Target, small ribosomal subunit protein uS8 from a candidate phyla bacterium: MLITDPVADTLIRIKNGYLASKSEVVIPYSAFKYEIVKVLKQFKFIEDLKKTEHQGKPVLRVHLYDKKKKKFTDLRQISKPGCRVYVGKKKIPYVREGYGICLISTPKGVMTGEEARRKGLGGELLAEVW
Starting binder: GMERLLRQFLGSEEAYQQFLKQFEKMDRFFDENEELSDEEEFRMFEETFRAFLGDKYEEFEEAMDNQ

Co-folded model of the target and the binder:
Amino acid sequence: MLITDPVADTLIRIKNGYLASKSEVVIPYSAFKYEIVKVLKQFKFIEDLKKTEHQGKPVLRVHLYDKKKKKFTDLRQISKPGCRVYVGKKKIPYVREGYGICLISTPKGVMTGEEARRKGLGGELLAEVW
Amino acid sequence: GMERLLRQFLGSEEAYQQFLKQFEKMDRFFDENEELSDEEEFRMFEETFRAFLGDKYEEFEEAMDNQ
């Protein structure tokens, strides 16, 4: 048993939820996954999130927009187990000419590429979302 | 994410702040040396993590993978 890719676990569940027209997806909780989903909410790729319990274990309940309102189109994972991608601030990509975001894990937290650039920080490129 | 694990593995706010200073210095170095390859930049990131984490580096990397 090996779950070695929490970024994929989080993002793919959200993508699959949208593809299936679900109103909600449930993701096993971790602080890292929570950081990722908070950025997605801030940039309106998901409608809301709540930390709750299921059978005594913490979970993230992610509320998705219905298909007429959703901003989300797709995502691309960048850093993967065994193939990590670190960049300095100048190599942080611009996603879809500014219509999307890039998620980057920095020593000061998970944030968008734009915020990281503004703070003068590089880090680990997690994914692009548009 | 990385912040929480860095604070955990470095063991003090002082050590974490010193890491941040070095991390930011490394980023300025990349700005001044744009000819560095992606592999060279990756090695410098890795060297910075190893310098501060020492014997704990491999455990830190596993913790990063299993968040």
């Amino acid at each position: 048993m090996l779950i070695t890719d929490p970024v994929a676990d989080t993002l793919i569940r959200i993508k699959n939820g949208y593809l299936a027209s679900k109103s909600e997806v449930v993701i096993p909780y971790s602080a890292f996954k929570y950081e990722i989903v908070k950025v997605l909410k801030q940039f309106k790729f998901i409608e809301d999130l709540k930390k709750t319990e299921h059978q005594g274990k913490p979970v993230l309940r992610v509320h998705l927009y219905d298909k007429k309102k959703k901003k989300f189109t797709d995502l691309r994972q960048i850093s993967k187990p065994g193939c990590r991608v670190y960049v300095g601030k100048k190599k942080i990509p611009y996603v879809r000419e500014g219509y999307g975001i890039c998620l980057i894990s920095t020593p000061k937290g998970v944030m968008t590429g734009e915020e990281a650039r503004r703070k003068g920080l590089g880090g680990e490129l997690l994914a692009e979302v548009w | 994410g990385m912040e929480r694990l860095l604070r955990q593995f470095l063991g003090s706010e002082e050590a974490y702040q010193q890491f941040l200073k070095q991390f930011e210095k490394m980023d300025r170095f990349f700005d001044e040396n744009e000819e560095l390859s992606d592999e060279e930049e990756f090695r410098m990131f890795e060297e910075t993590f190893r310098a501060f984490l020492g014997d704990k580096y491999e455990e830190f990397e596993e913790a990063m993978d299993n968040q």
Every structure, contact and outcome below is computed by a structure prediction model rather than measured, so real binding may look different.

Problem: The starting binder is the first template. In its helix 1, L6 packs against the target's P107; in helix 3, F49 packs against the target's Y86. A variant carries L6->M/F49->E. How does it compare with the template?

Solution: It comes out far behind in the prediction, and the template stays as it was. The model no longer settles on a dependable placement, so there are no new contacts to read. One possible reason is that E49 puts a charge where a nonpolar ring had faced Y86, but the two replacements are not separated.

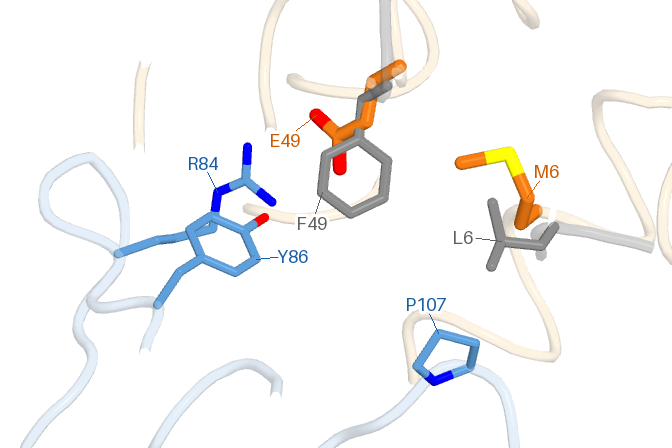
Close-up of L6->M and F49->E with the target's R84, Y86 and P107; the old side chains are gray, the new ones orange and the target's residues blue. Dashes in these pictures mark polar contacts in a single prediction; the discussion ignores those that don't recur across predictions.

Problem: The template is still the starting binder. F23, in helix 2, packs on the target's P107 and G122, while F45, in helix 3, packs on Y86 and V87. The next variant is F23->I/F45->I. What happens when both rings become branched aliphatic chains?

Solution: The variant comes out far behind, and neither replacement is kept. Again the predicted complex is too uncertain to give trustworthy contacts. Isoleucine is smaller than phenylalanine, so it probably covers less of the target's surface at one or both positions.

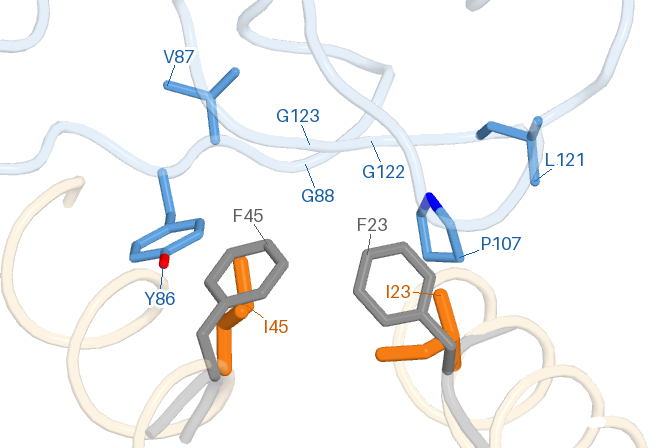
Close-up of F23->I and F45->I with the target's Y86, V87, G88, P107, L121, G122 and G123.

Problem: Now take E24->I/F42->N. In the template, E24 in helix 2 forms a salt bridge with the target's K108, and F42 in helix 3 packs on the target's Y86. One replacement removes a charge, the other a ring. Does the variant gain or lose?

Solution: It comes out ahead in the prediction, so I24 and N42 both join the template. I24 now packs on the target's L121. N42 still touches Y86 and adds a side-chain H-bond to that residue's backbone, while the binder's F45 also reaches G88. The nonpolar match between I24 and L121 may help make up for the lost salt bridge, though the pair was only tested together.

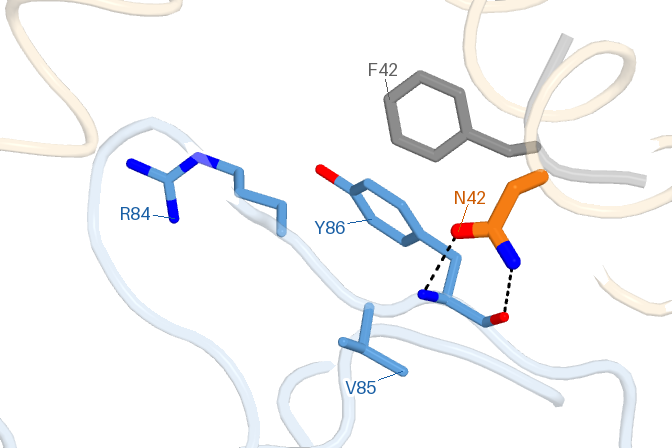
Close-up of F42->N with the target's R84, V85 and Y86.

Problem: With I24 and N42 in place, the next variant is Y16->F/D27->M, both in helix 2. Y16 makes a side-chain H-bond to the backbone of the target's P107. D27 packs on G88 and K89 and H-bonds to the backbone of K89 and G122. How much does the loss of these polar groups matter?

Solution: The variant comes out level with the template, which is left unchanged. F16 has only marginal contact with P107, and M27 packs on the target's L121, where I24 no longer sits. Elsewhere, M2 gains a backbone H-bond to S105 and D31 one to K90, and E34 packs on K90. Gains and losses may simply offset each other.

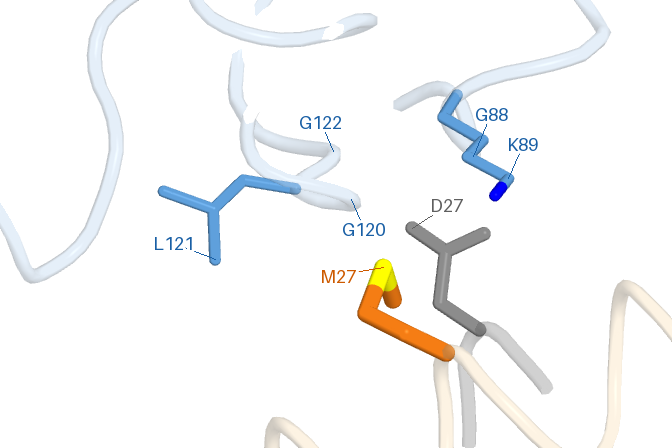
Close-up of D27->M with the target's G88, K89, G120, L121 and G122.

Problem: D27->M returns, this time as D27->M/R28->D/E41->I/F45->M. The template's D27 has the contacts just described, and its neighbor R28 has no steady contact with the target. In helix 3, E41 forms a salt bridge with K91, and F45 packs on Y86, V87 and G88. Where does this variant land?

Solution: It comes out ahead, and all four replacements are carried forward. M27 packs on the target's Y86 and G122, I41 and M45 both pack on Y86, and D28 sits at the edge of K89. D31 gains a side-chain H-bond to the backbone of G88, although F19 loses P107 and F30 loses G88. Three nonpolar side chains around Y86 suggest a better greasy match there, but no single replacement can be credited.

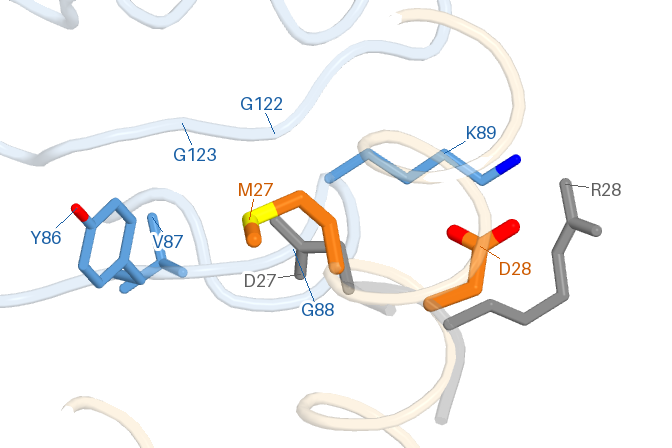
Close-up of D27->M and R28->D with the target's Y86, V87, G88, K89, G122 and G123, the old binder laid onto the new pose.

Problem: The updated template is tested with L20->E/M45->L/F49->E/Q67->E. L20, in helix 2, packs on the target's P107 and K108; M45 packs on Y86; F49 only grazes Y86; and Q67, at the C-terminal end, packs on F32 and makes a backbone H-bond to S30. What is the result?

Solution: This variant comes out far behind, and the template stands. E20 does form a salt bridge with K108 but gives up P107. L45 keeps Y86, E49 has no steady contact, and E67 has only weak contact around Y29 to F32. The binder's G1 and M2 also lose their contacts with the target. Trading a nonpolar side chain for a charged one beside P107 is a likely cost, though four replacements are mixed here.

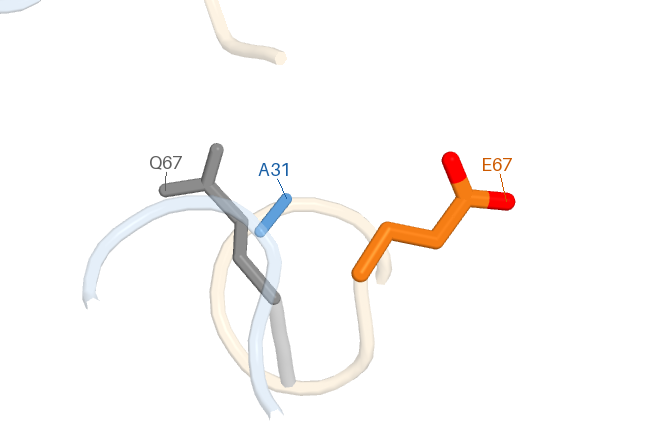
Close-up of Q67->E with the target's A31, the old binder laid onto the new pose.

Problem: Next comes D31->E/E34->F. D31, late in helix 2, packs on the target's G88 and K90, and its side chain H-bonds to the backbone of G88, K89 and K90. E34, in the loop that follows, forms a salt bridge with K91. Is a longer acid at 31 and a ring at 34 an improvement?

Solution: The variant comes out far behind, so D31 and E34 remain. E31 keeps most of the old contacts, packing on G88, K89 and K90 and H-bonding to the backbone of both lysines. F34 has only slight contact with K91. A neutral ring cannot replace the salt bridge, which is the likelier cause, but D31->E may contribute.

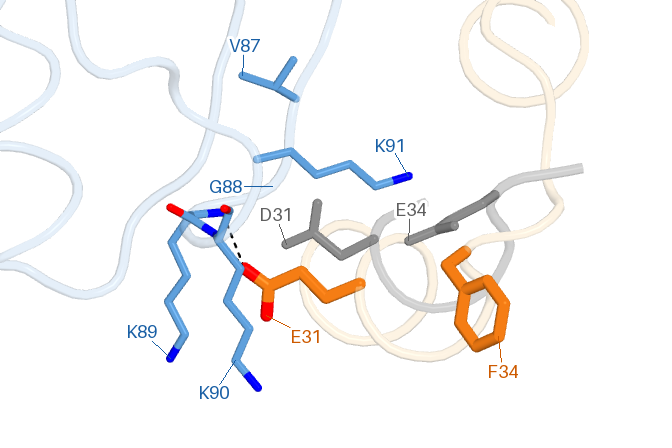
Close-up of D31->E and E34->F with the target's V87, G88, K89, K90 and K91.

Problem: A smaller-looking change is I24->L/N42->H. In the template, I24 packs on the target's L121, and the side chain of N42 now H-bonds to the backbone of R84. Do these near relatives serve as well?

Solution: They come out behind, and the template keeps I24 and N42. L24 still packs on L121, whereas H42 packs on R84 without the H-bond. Away from the changes, D31 loses its H-bond to the backbone of G88 and E34 loses its salt bridge with K91. The missing H-bond at position 42 is one plausible reason.

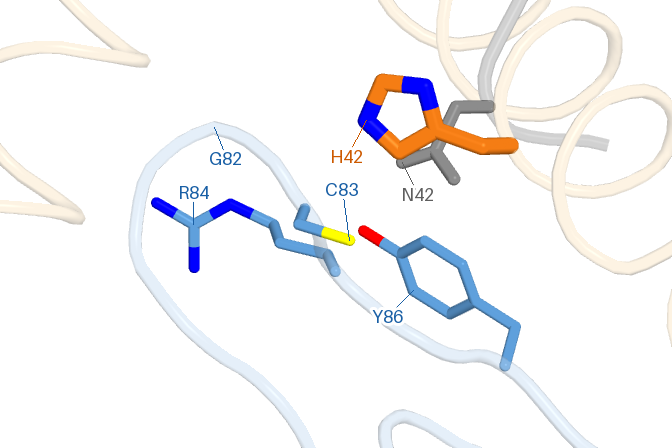
Close-up of N42->H with the target's G82, C83, R84 and Y86.

Problem: The variant M27->L/D28->E/E34->V/N66->Q touches several parts of the binder. M27 packs on the target's Y86 and G122, D28 lies at the edge of K89, E34 forms its salt bridge with K91, and N66 in helix 4 H-bonds to T4. How does it fare?

Solution: It comes out far behind, and none of the four is kept. L27 holds G122 but not Y86, E28 has no steady contact, V34 makes only a backbone H-bond to K91, and Q66 packs on T4. M2 also comes away from T106 and P107. Losing the acidic side chain opposite K91 probably hurts, but the other changes blur the picture.

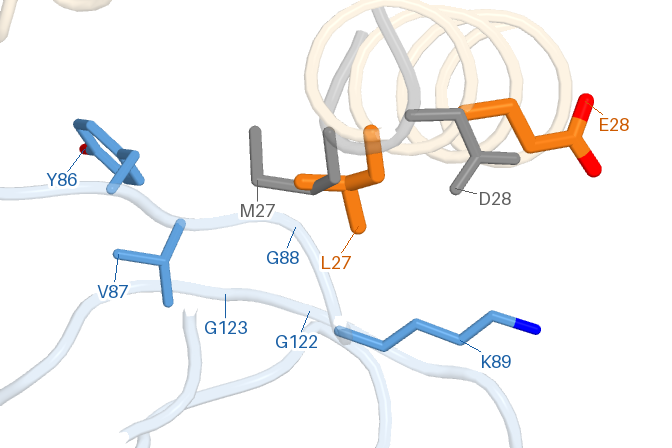
Close-up of M27->L and D28->E with the target's Y86, V87, G88, K89, G122 and G123.

Problem: Consider E3->D/F23->I/D31->L/Q67->L. E3, in helix 1, packs on the target's P107 and K108; F23 packs on P107 and G123; D31 holds G88, K89 and K90; and Q67 packs on F32 with a backbone H-bond to S30. What does the model make of the set?

Solution: The variant comes out far behind, and the template does not change. The placement is too doubtful for any new contact to be trusted. D31->L removes a negative charge from a lysine-rich stretch of the target, which is a reasonable suspect among the four.

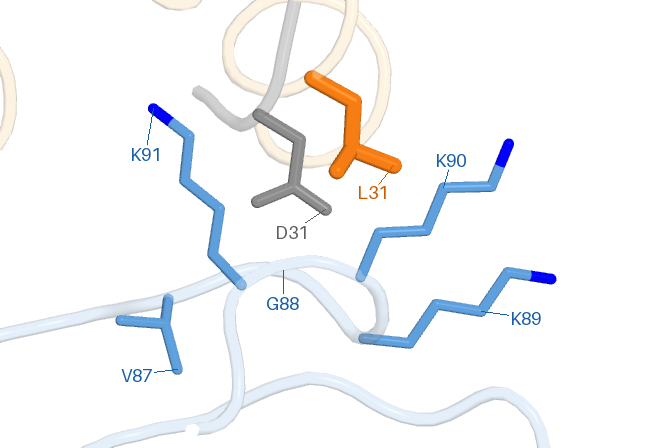
Close-up of D31->L with the target's V87, G88, K89, K90 and K91.

Problem: I41 and M45, neighbors in helix 3, both pack on the target's Y86. The variant I41->Y/M45->F gives each an aromatic ring. Does more ring surface against Y86 pay off?

Solution: It comes out behind, and I41 and M45 stay. F45 widens its reach to Y86, V87 and G123, but Y41 packs on K91 instead of Y86. F19 regains P107, while L20 loses it and I24 loses L121. Moving position 41 off Y86 may cost more than the new contacts return.

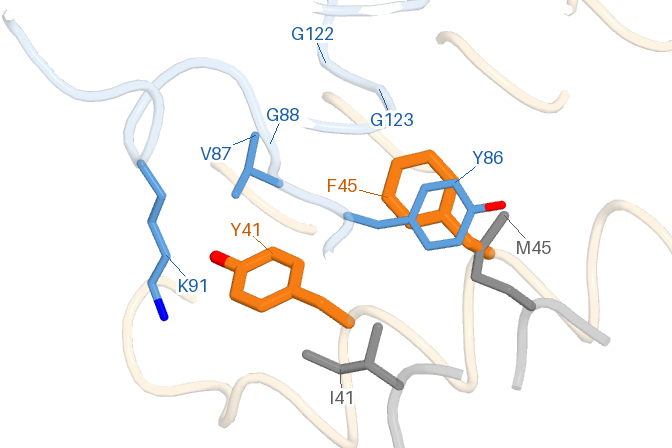
Close-up of I41->Y and M45->F with the target's Y86, V87, G88, K91, G122 and G123.

Problem: Four helix 2 positions change in L20->W/F23->Y/I24->N/M27->L. In the template, L20 packs on the target's P107 and K108, F23 on P107 and G123, I24 on L121, and M27 on Y86 and G122. What becomes of this surface?

Solution: The variant comes out far behind, and the template is retained. W20 keeps only P107, Y23 packs on Y86 and P107, N24 leaves L121 for a faint contact with P107, and L27 keeps only G122. M2 and L6 lose P107 as well. Polar N24 is a poor match for L121, which may be part of the reason.

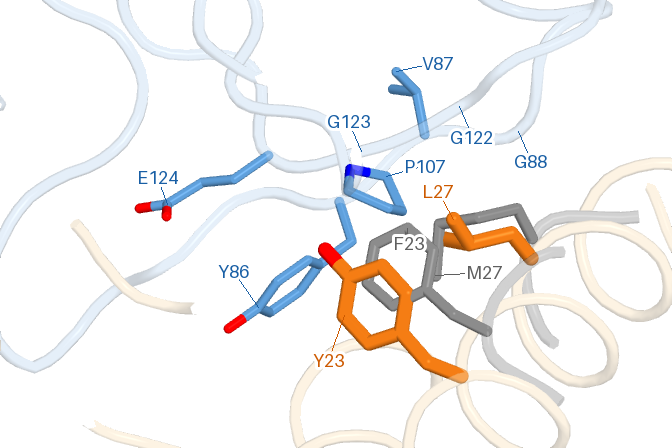
Close-up of F23->Y and M27->L with the target's Y86, V87, G88, P107, G122, G123 and E124.

Problem: Neither S12, in a loop, nor M26, in helix 2, has steady contact with the target. The variant is S12->T/M26->L. Can replacements away from the interface change the outcome?

Solution: They can in this prediction: the variant comes out ahead, and T12 and L26 enter the template. Neither new residue touches the target steadily. F23 adds contact with G122, and D31 loses its H-bond to the backbone of G88. These small shifts do not explain the gain; an effect on the binder's own fold is possible but not shown.

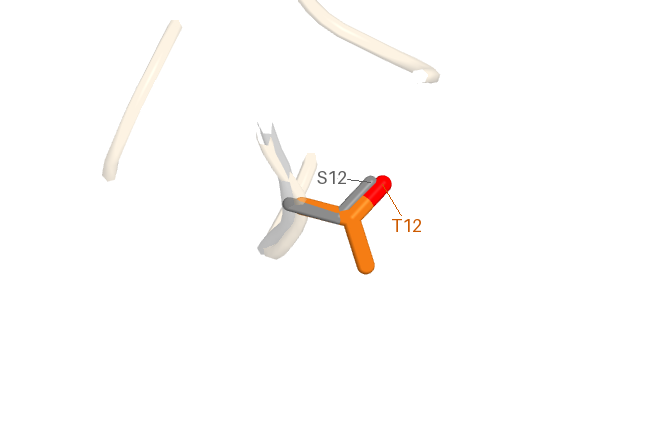
Close-up of S12->T, with no target residue near enough to be drawn.

Problem: In F19->Y/D38->I, F19 of helix 2 has slight contact with the target's P107, and D38 of helix 3 has no steady contact. Both replacements could add surface. Do they help?

Solution: The variant comes out behind, and both are dropped. Y19 does pack on P107, and I38 on C83. Meanwhile, helix 4 loses the salt bridge from E61 to R84, the packing of M64 on R84 and the H-bond from N66 to T4. Those losses probably outweigh the local gains.

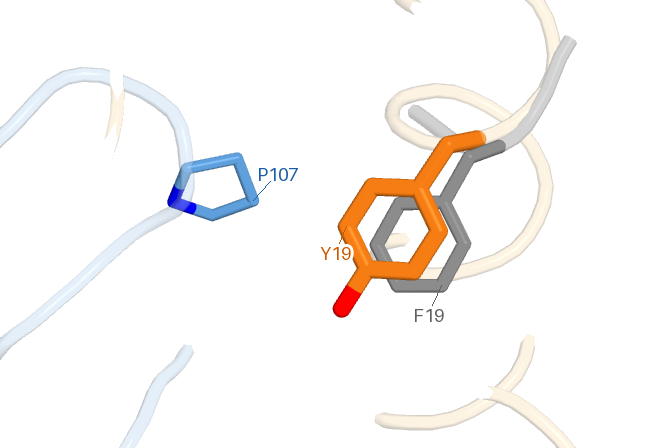
Close-up of F19->Y with the target's P107.

Problem: The variant L6->I/F19->H/D31->Q/M45->V makes four modest swaps. L6 packs on the target's P107, F19 touches it slightly, D31 packs on G88 and K90 and H-bonds to the backbone of K89 and K90, and M45 packs on Y86. How does it compare?

Solution: It comes out far behind, leaving the template intact. Yet I6, Q31 and V45 keep the listed contacts of the residues they replace, and only H19 loses its own. So the contact pattern explains little. Q31 lacks the negative charge that D31 places near the lysines, which may matter even when the H-bonds remain.

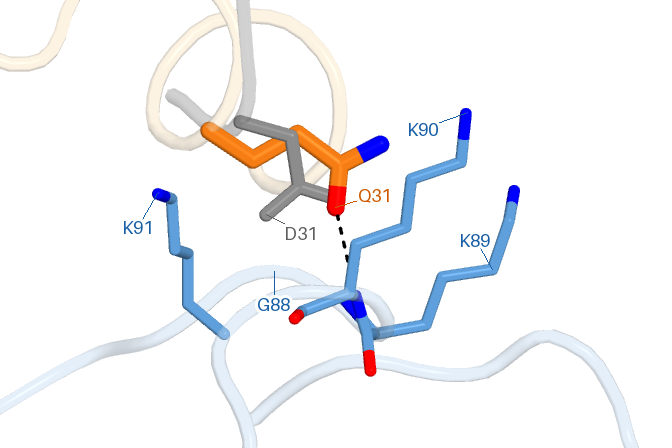
Close-up of D31->Q with the target's G88, K89, K90 and K91.

Problem: Now G1->A/Y16->W/E61->A/D65->R. G1 makes a backbone H-bond to the target's E35, Y16 a side-chain H-bond to the backbone of P107, and E61 and D65, both in helix 4, salt bridges with R84. D65 also has a backbone H-bond to T4. What follows?

Solution: The variant comes out behind, and the template holds. A1 keeps the H-bond to E35 and W16 packs on P107, but A61 and R65 have no steady contact with the target. The likeliest weakness is the lost pair of acids facing R84, made worse by a positive charge at 65.

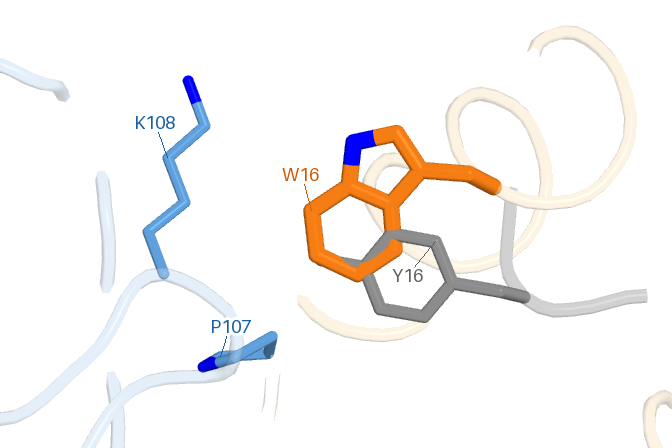
Close-up of Y16->W with the target's P107 and K108.

Problem: L20->R/D28->Q/E34->D/I41->V comes next. L20 packs on the target's P107 and K108, D28 now forms a salt bridge with K89, E34 forms one with K91, and I41 packs on Y86. Which way does the prediction go?

Solution: The variant comes out far behind, and nothing is carried forward. R20 still packs on P107 and K108 but brings its positive charge close to that lysine. Q28 has no steady contact, D34 keeps only a backbone H-bond to K91, and V41 hardly reaches Y86. Less favorable charge pairing with the target's lysines is the probable theme, though its parts are not isolated.

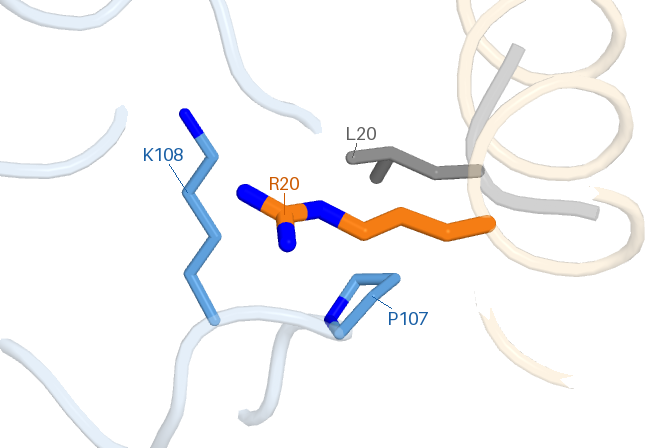
Close-up of L20->R with the target's P107 and K108.

Problem: Two replacements seen earlier meet in Y16->F/M45->F. Y16 H-bonds through its side chain to the backbone of the target's P107, and M45 packs on Y86. Is the combination any better?

Solution: It comes out behind, so Y16 and M45 remain. F16 has little contact with P107, while F45 packs on Y86, V87 and G123. M2 gains a backbone H-bond to S105 and F19 packs on P107, but I24 loses L121 and D28 loses its salt bridge with K89. That lost charge pairing may contribute; the extra contact made by F45 evidently does not compensate in the model.

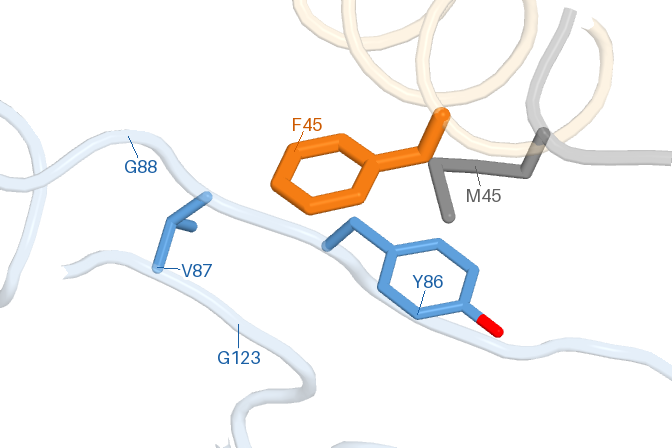
Close-up of M45->F with the target's Y86, V87, G88 and G123.

Problem: The variant E3->I/Y16->I places two branched aliphatic residues near the target's P107. E3 packs on P107 and K108, and Y16 H-bonds to the backbone of P107. Does the greasier pair suit this spot?

Solution: The variant comes out far behind, and the template is unchanged. I3 has marginal contact with P107, and I16 has no steady contact at all. M2 and L6 lose P107 too, so a general loosening of the binder around this proline is the likely reason.

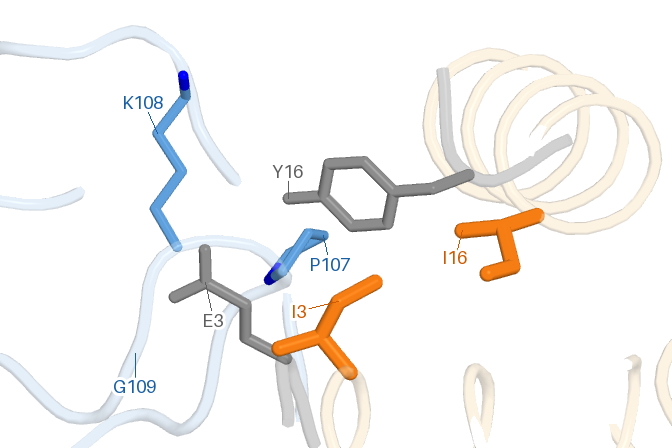
Close-up of E3->I and Y16->I with the target's P107, K108 and G109.

The best design overall is therefore the template that took in E24->I/F42->N, then D27->M/R28->D/E41->I/F45->M, then S12->T/M26->L. It comes out far ahead of the starting binder in the prediction.
Final binder: GMERLLRQFLGTEEAYQQFLKQFIKLMDFFDENEELSDEEINRMMEETFRAFLGDKYEEFEEAMDNQ

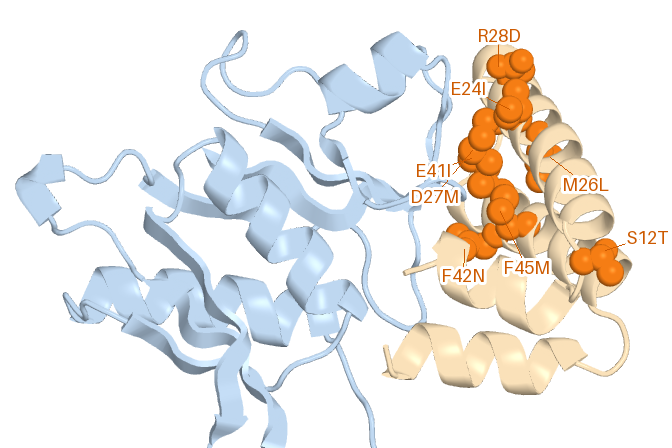
The whole final complex, with the target pale blue, the binder pale orange and the side chains that differ from the start shown as orange spheres.

What does this target want from a binder? The predictions favor a nonpolar surface bordered by acids. Around the target's P107, L6, L20 and F23 carry the contact, and every variant that changes one of them comes out far behind, always in company with other replacements. Y16 is more tolerant: phenylalanine comes level in one pairing and behind in another. Near Y86, L121 and G122, medium-sized nonpolar side chains do well, with I24, M27, I41 and M45 in the final design. Larger rings at 41 and 45 add contacts without coming out ahead.

Acids suit the target's basic residues: D28 faces K89, D31 and E32 lie by K90, E34 pairs with K91, and E61 and D65 pair with R84. Exact shape seems to count too, since neither D31->E nor E34->D appears in a winning variant. N42 and N66 offer small polar side chains for H-bonds to the backbone of R84 and to T4.

The predictions advise against positive charge near K108 or R84, against giving up the acids opposite the lysines, and against trading nonpolar contact at P107 for charge. Most of these lessons come from replacements tested together, so they are leads to test one at a time. The gain with S12->T/M26->L is a reminder that contacts alone do not account for every outcome.